# Mutations at the Single-Stranded DNA-Binding Protein Interface

The target is a single-stranded DNA-binding protein from the Terrabacteria group, one of a family that coats exposed DNA strands. The site poses a mixed chemical problem. Its strands present several arginines (Arg21, Arg31, Arg57, Arg87, Arg98) among the aromatic rings of Phe22, Trp61 and Trp89, with acidic Glu19, Asp91 and Glu92 close by. Next to them lies an apolar loop segment containing Pro159 and Phe160. A binder must answer the positive charge while covering the greasy surface.

Target sequence: MSTATTPVTIVGNLTDDPELRFTPSGAAVGRFSVAVNRRTYDRQANEWREAGTDFHRVTVWRSLAENVAETLTKGMRVMVVGDLKQRSWNDEKSGEKRFAWEIEASAVGPDLTFATAKVAKVAKSQGSAPGDDAWASASRTRPAVPAGAGAGGQGPQGPF

The binder is a 64-residue minibinder. Its second strand pairs by backbone hydrogen bonds with the target's Phe22, and its second helix lies across the arginines and tryptophans.

Starting design: QEAFVEVFRFKGPDDVLEALEAGELRSLKAIPILGVDNSTDEEVLDLWDKIDDAVEEYRRRRRQ

The predicted pose of the binder on its target:
């Protein structure tokens, strides 16, 4: 049961609104970029100094992708937990190999250091009609979309 | 601003470039579908990266 992974946690600000796209089978996939500003305290000058900015591309899947696209906008400060992965692909014209680093996120949330947030529970869209709707009664997110037999939620992320 | 996502399926970067050149796709708003029926997650992400590369090159050429 061993899988080589590089777990990371980052905190920073979205550089643009998230993008949300779908596979032909209906799985959601989203992307956004997070700017992580590094600062160090210069005790001689009694001030903080910029030490650089790292930009992290984050990929999200399935319900997390939909929730991110609904929740986050450019500039919001977030915490991201996930696995750091290097992607490679061939450039269509030249055939040269291209590389990019990304984080495949398992969790994303707002950083509340400078803001507050109201959290709404996401209604399950798996076609379970007899749900506990008492506390979701204020929710307007009950989709009419029939869920696959849990398959739409099964994603490849759990499997070892 | 409502995208007609089901009308725009992007199977490769050439599809996107053709739509951009035809003036049919000035904004990739909302939710385009990436890939073909049997695309794996990795193939979808590969396609996304290839499209982004192609769009950036197209826009760079148009600004010059």

No structure or affinity here is measured: poses and binding outcomes alike are computed by models.

## p.Arg9Gln, p.Pro32Leu and p.Glu42Asp

Swap in p.Arg9Gln, p.Pro32Leu and p.Glu42Asp together, and the binder ends up, by prediction, a stronger binder than the starting design. All three are carried forward. On strand 2, Pro32 rests against the target's Arg21; Leu32 keeps that contact and the backbone pairing with Phe22, and adds Phe160. On helix 2, Asp42 retains Glu42's salt bridge with Arg87 and gains a hydrogen bond from its own backbone to that residue. On strand 1, residue 9 only grazes Pro24 before and after. The added apolar contact with Phe160 may help, but the pose also shifts and the three effects cannot be separated.

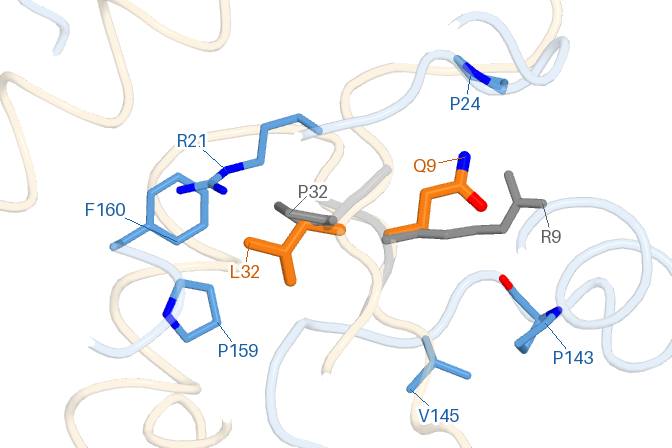
Close-up of p.Pro32Leu and p.Arg9Gln, with the old side chains in gray, the new ones in orange and target residues including Arg21, Pro24 and Phe160 in blue; the old binder is laid onto the new pose. In every panel, a dashed line is a polar contact in that particular model; the discussion ignores those that don't recur across predictions.

## p.Asp41Phe

It seems from the model that the p.Asp41Phe variant binds the target far less strongly than the best design so far, so Asp41 stays. This residue, on helix 2, lies against the target's Trp61 and forms a salt bridge with Arg62. For Phe41 the model gives no reliable placement, so its new contacts are unknown. A likely reason for the loss is that an uncharged phenylalanine cannot replace the salt bridge, whatever it offers Trp61.

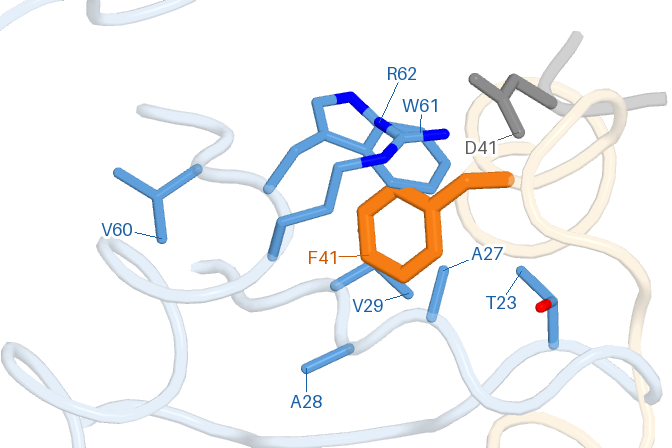
Close-up of p.Asp41Phe near the target's Trp61 and Arg62, with the variant laid onto the earlier design's pose.

## p.Glu24Ala

Versus the best design so far, the p.Glu24Ala variant is probably the weaker binder, according to the prediction, and it is set aside. Glu24 sits in a loop and holds no steady contact with the target; Ala24 holds none either. The pose shifts, but the contacts do not explain the result.

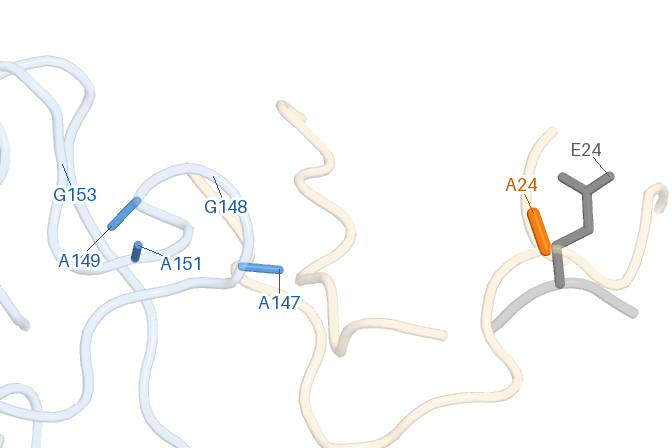
Close-up of p.Glu24Ala, with target residues Ala147, Gly148, Ala149, Ala151 and Gly153 drawn.

## p.Lys50Arg

Computationally, the binder carrying p.Lys50Arg binds favorably compared with the best design so far, and the mutation is kept. Lys50, on helix 2, lies against the target's Trp89 and Glu92 and pairs its positive charge with Glu92. Arg50 does the same. The charge suits this acidic neighbor in both cases, so the listed contacts do not show where the predicted gain comes from; a shift in the pose may contribute.

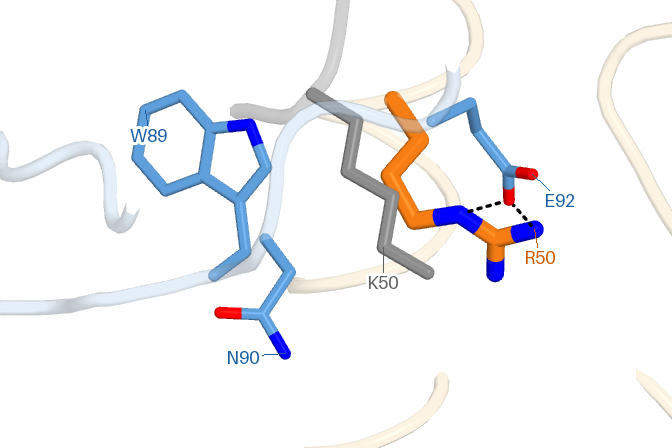
Close-up of p.Lys50Arg, with the target's Trp89, Asn90 and Glu92 drawn.

## p.Leu45Ile

The mutation p.Leu45Ile likely disfavors complex formation, the model predicts, and Leu45 is retained. In the middle of helix 2, Leu45 sits against the target's Thr59, Trp61 and Arg87. Ile45 keeps Trp61 and Arg87, loses Thr59 and meets Arg31 instead. The two side chains are equally apolar and similar in size, so the difference is probably one of shape, with leucine filling this spot better.

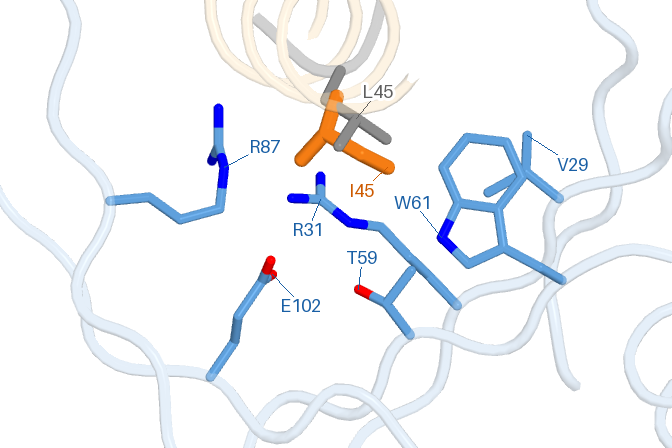
Close-up of p.Leu45Ile, with target residues including Arg31, Thr59, Trp61 and Arg87 drawn.

## p.Asp49Ser, p.Ile51Phe and p.Val55Ile

Swap in p.Asp49Ser, p.Ile51Phe and p.Val55Ile, and the binder ends up a far weaker binder by prediction than the best design so far. None is kept. All three positions are on helix 2. Asp49 forms salt bridges with the target's Arg31, Arg57 and Arg87 and touches Trp89; Ser49 retains only the tryptophan contact. Ile51 and Val55 both sit against Trp135, and both lose it: Phe51 merely brushes Arg21, while Ile55 has no steady partner. Val44 gains contact with Trp61. Losing a negative charge among three arginines is a plausible cause, though the other two changes may contribute.

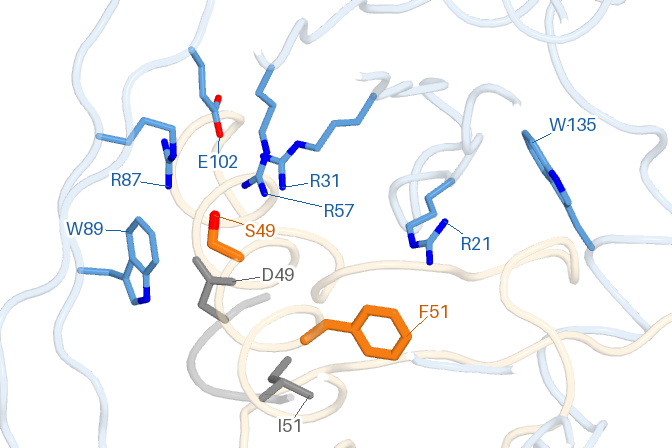
Close-up of p.Asp49Ser and p.Ile51Phe, with target residues including Arg21, Arg31, Arg57, Arg87, Trp89 and Trp135 drawn.

## p.Asp49Lys, p.Glu57Gln and p.Arg59Ser

It seems that the variant with p.Asp49Lys, p.Glu57Gln and p.Arg59Ser binds the target far less strongly than the best design so far, again as a prediction, and it is dropped. Before the change, Asp49 bridges the three target arginines, Glu57 lightly touches Lys93, and Arg59, further along helix 2, forms a salt bridge with Asp133. The model does not place any of the new side chains reliably. Lys49 would put positive charge among arginines, a probable source of repulsion, but the loss cannot be assigned to it alone.

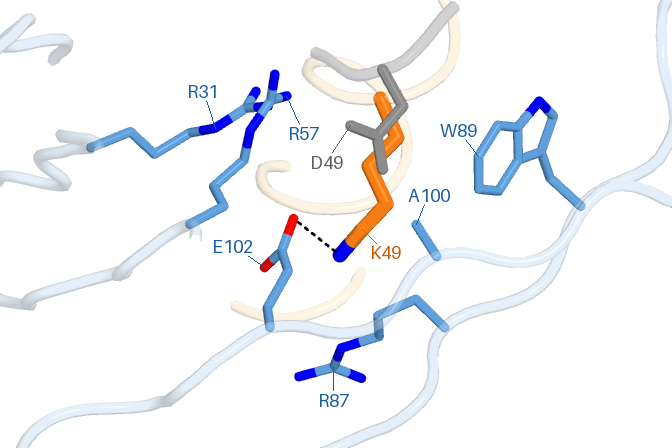
Close-up of p.Asp49Lys, with target residues including Arg31, Arg57, Arg87 and Trp89 drawn.

## p.Val36Leu

Versus the best design so far, the p.Val36Leu variant is probably much the weaker binder in the model's estimate, and Val36 remains. This loop residue makes only slight contact with the target's Pro24, and Leu36 does likewise. Elsewhere the pose shifts and Val44 gains Trp61. Nothing in these contacts accounts for so large a predicted loss.

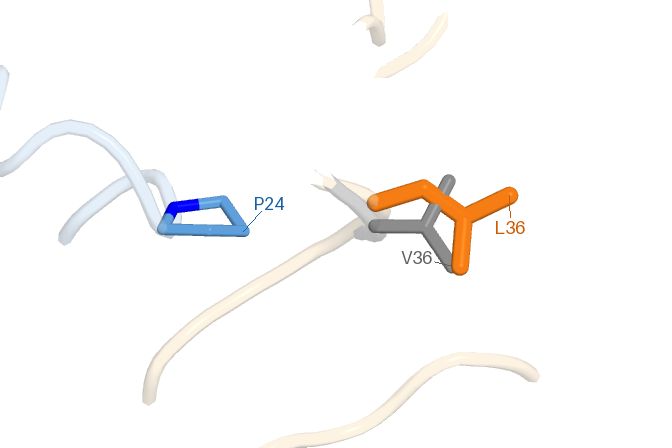
Close-up of p.Val36Leu beside the target's Pro24, with the old binder laid onto the new pose.

## p.Leu45Phe, p.Asp46Tyr and p.Arg50Ser

Computationally, the binder carrying p.Leu45Phe, p.Asp46Tyr and p.Arg50Ser binds very unfavorably compared with the best design so far, and all three are rejected. On helix 2, Leu45 contacts the target's Thr59, Trp61 and Arg87, Asp46 forms a salt bridge with Arg87, and Arg50 pairs with Glu92 while covering Trp89. The new side chains have no trustworthy placement. Tyr46 and Ser50 are both uncharged and cannot restore the two salt bridges, which may underlie the loss; the share due to each mutation is unresolved.

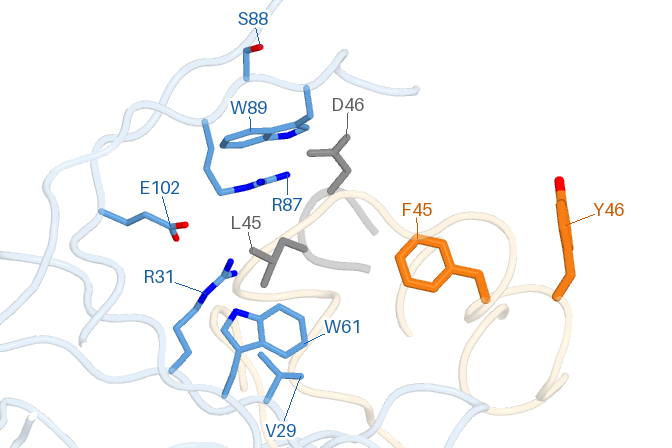
Close-up of p.Leu45Phe and p.Asp46Tyr, with target residues including Trp61, Arg87 and Trp89 drawn and the variant laid onto the earlier design's pose.

## p.Lys29Tyr, p.Leu34Glu and p.Asp49Trp

Together, p.Lys29Tyr, p.Leu34Glu and p.Asp49Trp likely disfavor complex formation strongly, according to the model, and the best design so far is unchanged. Lys29, in a loop, only skims the target's Gln126 and Ser139. Leu34, on strand 2, covers Arg21 and Trp135 and pairs through its backbone with Phe22. Asp49 holds its three arginines. No replacement is placed with confidence. Trp49 has no charge to offer the arginines, a likely part of the problem, but the trio does not isolate it.

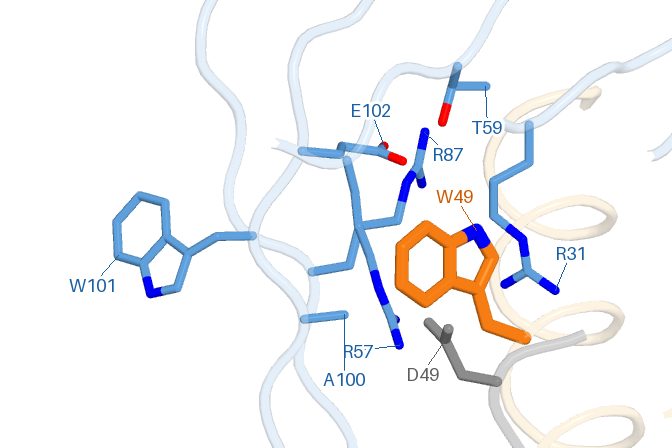
Close-up of p.Asp49Trp, with target residues including Arg31, Arg57, Thr59 and Arg87 drawn.

## p.Gln1Gly, p.Glu2Pro and p.Arg63Ala

Swap in p.Gln1Gly, p.Glu2Pro and p.Arg63Ala, and the binder ends up a stronger binder, by prediction, than the best design so far. The three are carried forward. Residues 1 and 2 form the loose start of the chain and residue 63 lies near the end of helix 2. None has a steady target contact before or after. The pose shifts, but the contacts do not reveal why the design improves.

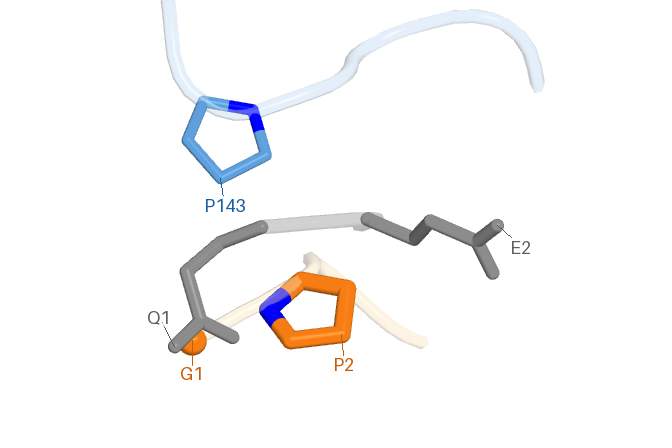
Close-up of p.Glu2Pro and p.Gln1Gly, with the target's Pro143 drawn and the old binder laid onto the new pose.

## p.Gly12Thr and p.Asp52Asn

It seems that the variant with p.Gly12Thr and p.Asp52Asn binds the target more strongly than the best design so far, as computed, and both mutations are kept. Position 12, in a loop, has no steady target contact with either residue. On helix 2, Asp52 lies near the target's Glu19, negative beside negative; Asn52 is neutral and lightly touches Arg31. Relief of that repulsion is a reasonable explanation, although p.Gly12Thr may also matter.

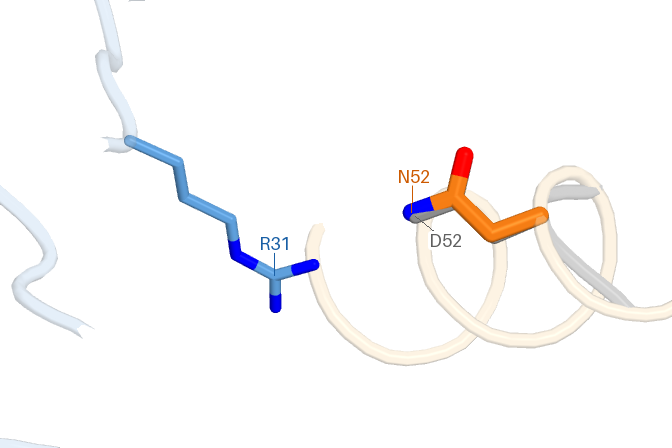
Close-up of p.Asp52Asn near the target's Arg31, with the old binder laid onto the new pose.

## p.Leu28Ala, p.Asp37Glu and p.Ile51Tyr

Versus the best design so far, the variant with p.Leu28Ala, p.Asp37Glu and p.Ile51Tyr is probably much the weaker binder, the model predicts, and it goes no further. Leu28, in a loop, covers the target's Gln157, Gly158 and Pro159; Ala28 reaches nothing steadily. Ile51, on helix 2, now sits against Phe160, whereas Tyr51 just grazes Arg21. Residue 37, in a loop, touches Pro24 lightly either way. Phe10, Val16 and Leu25 also lose Phe160, while Ile33 gains Thr23, Val44 gains Trp61 and Arg50 settles against Glu92. The broad loss of apolar contact around Phe160 probably outweighs these gains, but no single mutation can be blamed.

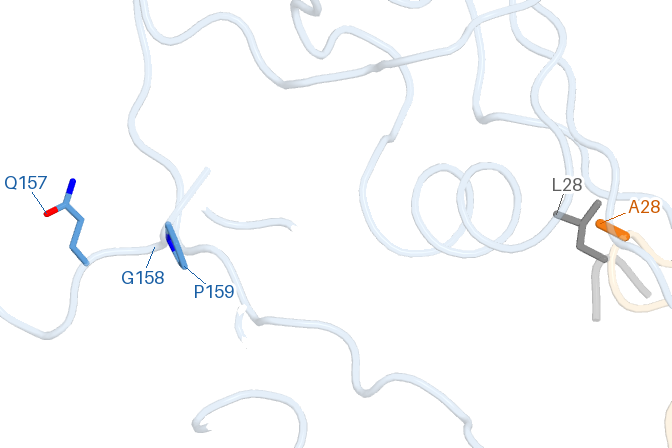
Close-up of p.Leu28Ala, with the target's Gln157, Gly158 and Pro159 drawn.

## p.Leu34Ala and p.Leu45Ser

Computationally, the binder carrying p.Leu34Ala and p.Leu45Ser binds very unfavorably compared with the best design so far, and both leucines stay. Leu34, on strand 2, covers the target's Arg21 and pairs by backbone with Phe22; Leu45, on helix 2, covers Thr59, Trp61 and Arg87. Neither new residue has a dependable modelled position. Both are smaller, and serine is also polar, so lost apolar coverage is the likely reason, with the two contributions unseparated.

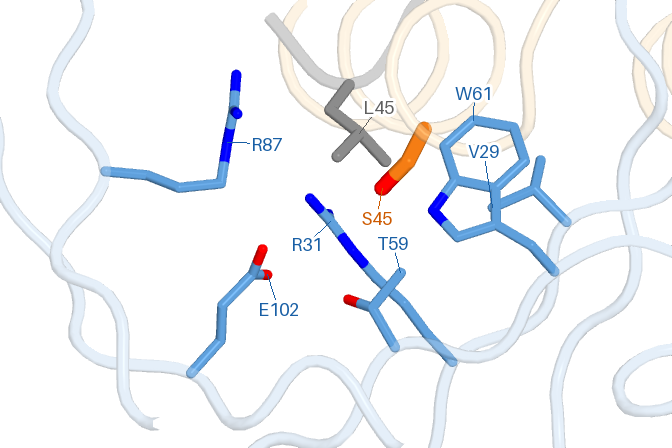
Close-up of p.Leu45Ser, with target residues including Thr59, Trp61 and Arg87 drawn and the variant laid onto the earlier design's pose.

## p.Gln9His and p.Arg50Leu

The pair p.Gln9His and p.Arg50Leu likely disfavors complex formation strongly, by the model's reckoning, and neither is kept. On strand 1, His9 settles against the target's Pro24, which Gln9 only grazes. On helix 2, Leu50 still covers Trp89 but gives up Arg50's salt bridge with Glu92. Elsewhere, Asp14 gains a salt bridge with Lys93, Ile33 gains Thr23, Leu28 loses Gly158, and Arg61 no longer crowds the like-charged Lys93. The missing charge at position 50 is a plausible cause, though p.Gln9His is not ruled out.

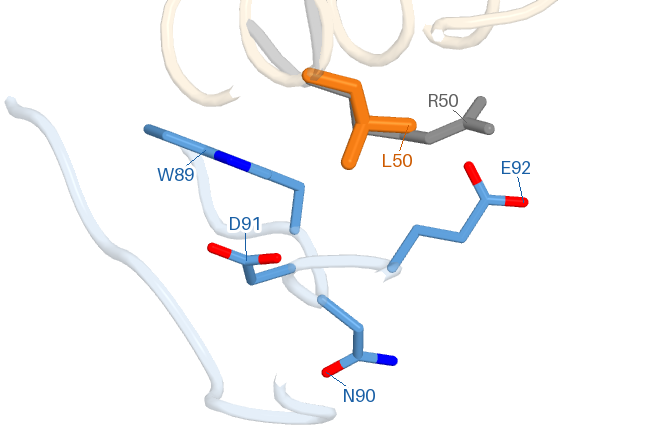
Close-up of p.Arg50Leu, with the target's Trp89, Asn90, Asp91 and Glu92 drawn.

## p.Gly35Thr, p.Asp49Val and p.Arg50Ser

Swap in p.Gly35Thr, p.Asp49Val and p.Arg50Ser, and the binder ends up a far weaker binder, by prediction, than the best design so far. The mutations are discarded. Gly35, in a loop, makes slight contact with the target's Pro24. Asp49 bridges Arg31, Arg57 and Arg87, and Arg50 pairs with Glu92; both also touch Trp89. The model settles on no clear position for the replacements. Val49 and Ser50 are uncharged, so the salt bridges at both positions are probably lost, but the combination hides their separate weights.

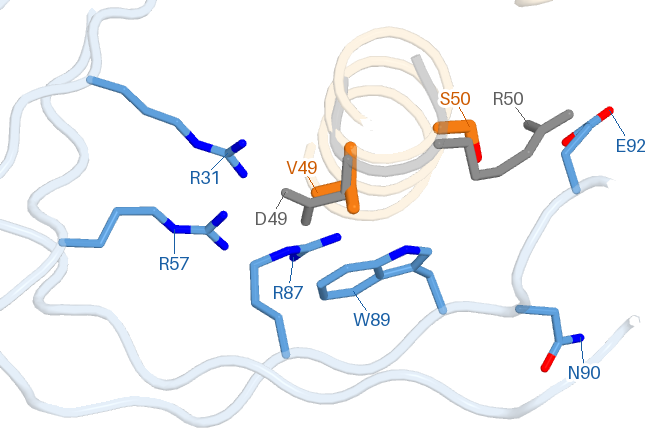
Close-up of p.Asp49Val and p.Arg50Ser, with the target's Arg31, Arg57, Arg87, Trp89, Asn90 and Glu92 drawn and the variant laid onto the earlier design's pose.

## The best design overall

The best design overall is the one completed by p.Gly12Thr and p.Asp52Asn. It also carries p.Gln1Gly, p.Glu2Pro, p.Arg9Gln, p.Pro32Leu, p.Glu42Asp, p.Lys50Arg and p.Arg63Ala, and is predicted to bind far better than the starting design.

Final design: GPAFVEVFQFKTPDDVLEALEAGELRSLKAILILGVDNSTDDEVLDLWDRINDAVEEYRRRRAQ

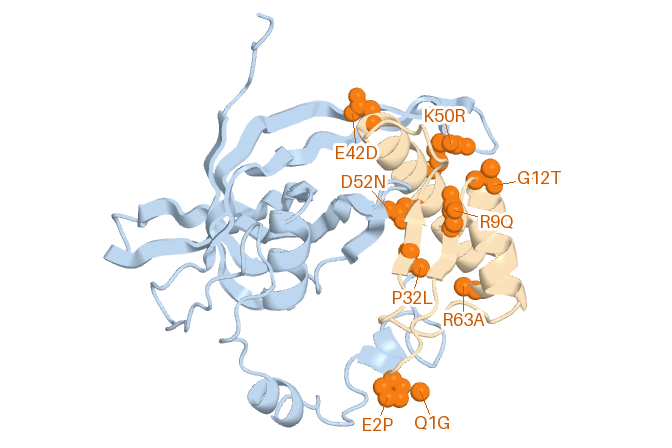
The whole final complex, with the target in pale blue, the binder in pale orange and the side chains that differ from the start as orange spheres.

## What this target wants from a binder

The predictions favor a second helix that answers charge with charge. Position 49 calls for an acid facing the target's Arg31, Arg57 and Arg87: serine, lysine, tryptophan and valine all accompany large predicted losses, though always alongside other mutations. Asp41 faces Trp61 and Arg62, and its replacement by phenylalanine alone is predicted to be costly. Position 50 wants a positive charge beside Glu92, with arginine preferred to lysine; serine and leucine appear only in poor combinations. Near Glu19, a neutral Asn52 looks better than an acid, with the doubt that it arrives together with p.Gly12Thr.

Between these charges, the site favors well-fitted apolar side chains. Leucine is the best residue tried at position 45, and even isoleucine is predicted to be worse. Leu34 and Leu28 appear worth keeping, though their replacements are tested only in company. Leu32, Ile51 and their neighbors cover the segment around Phe160. Trp48 and Asp53 also make extensive contacts but are never varied, so their importance is only inferred.

The predictions advise against removing acids that face arginines, placing positive charge among them, or trimming the leucines. They also counsel caution away from the main contacts: p.Glu24Ala and p.Val36Leu each look harmful alone, for reasons the contacts do not show.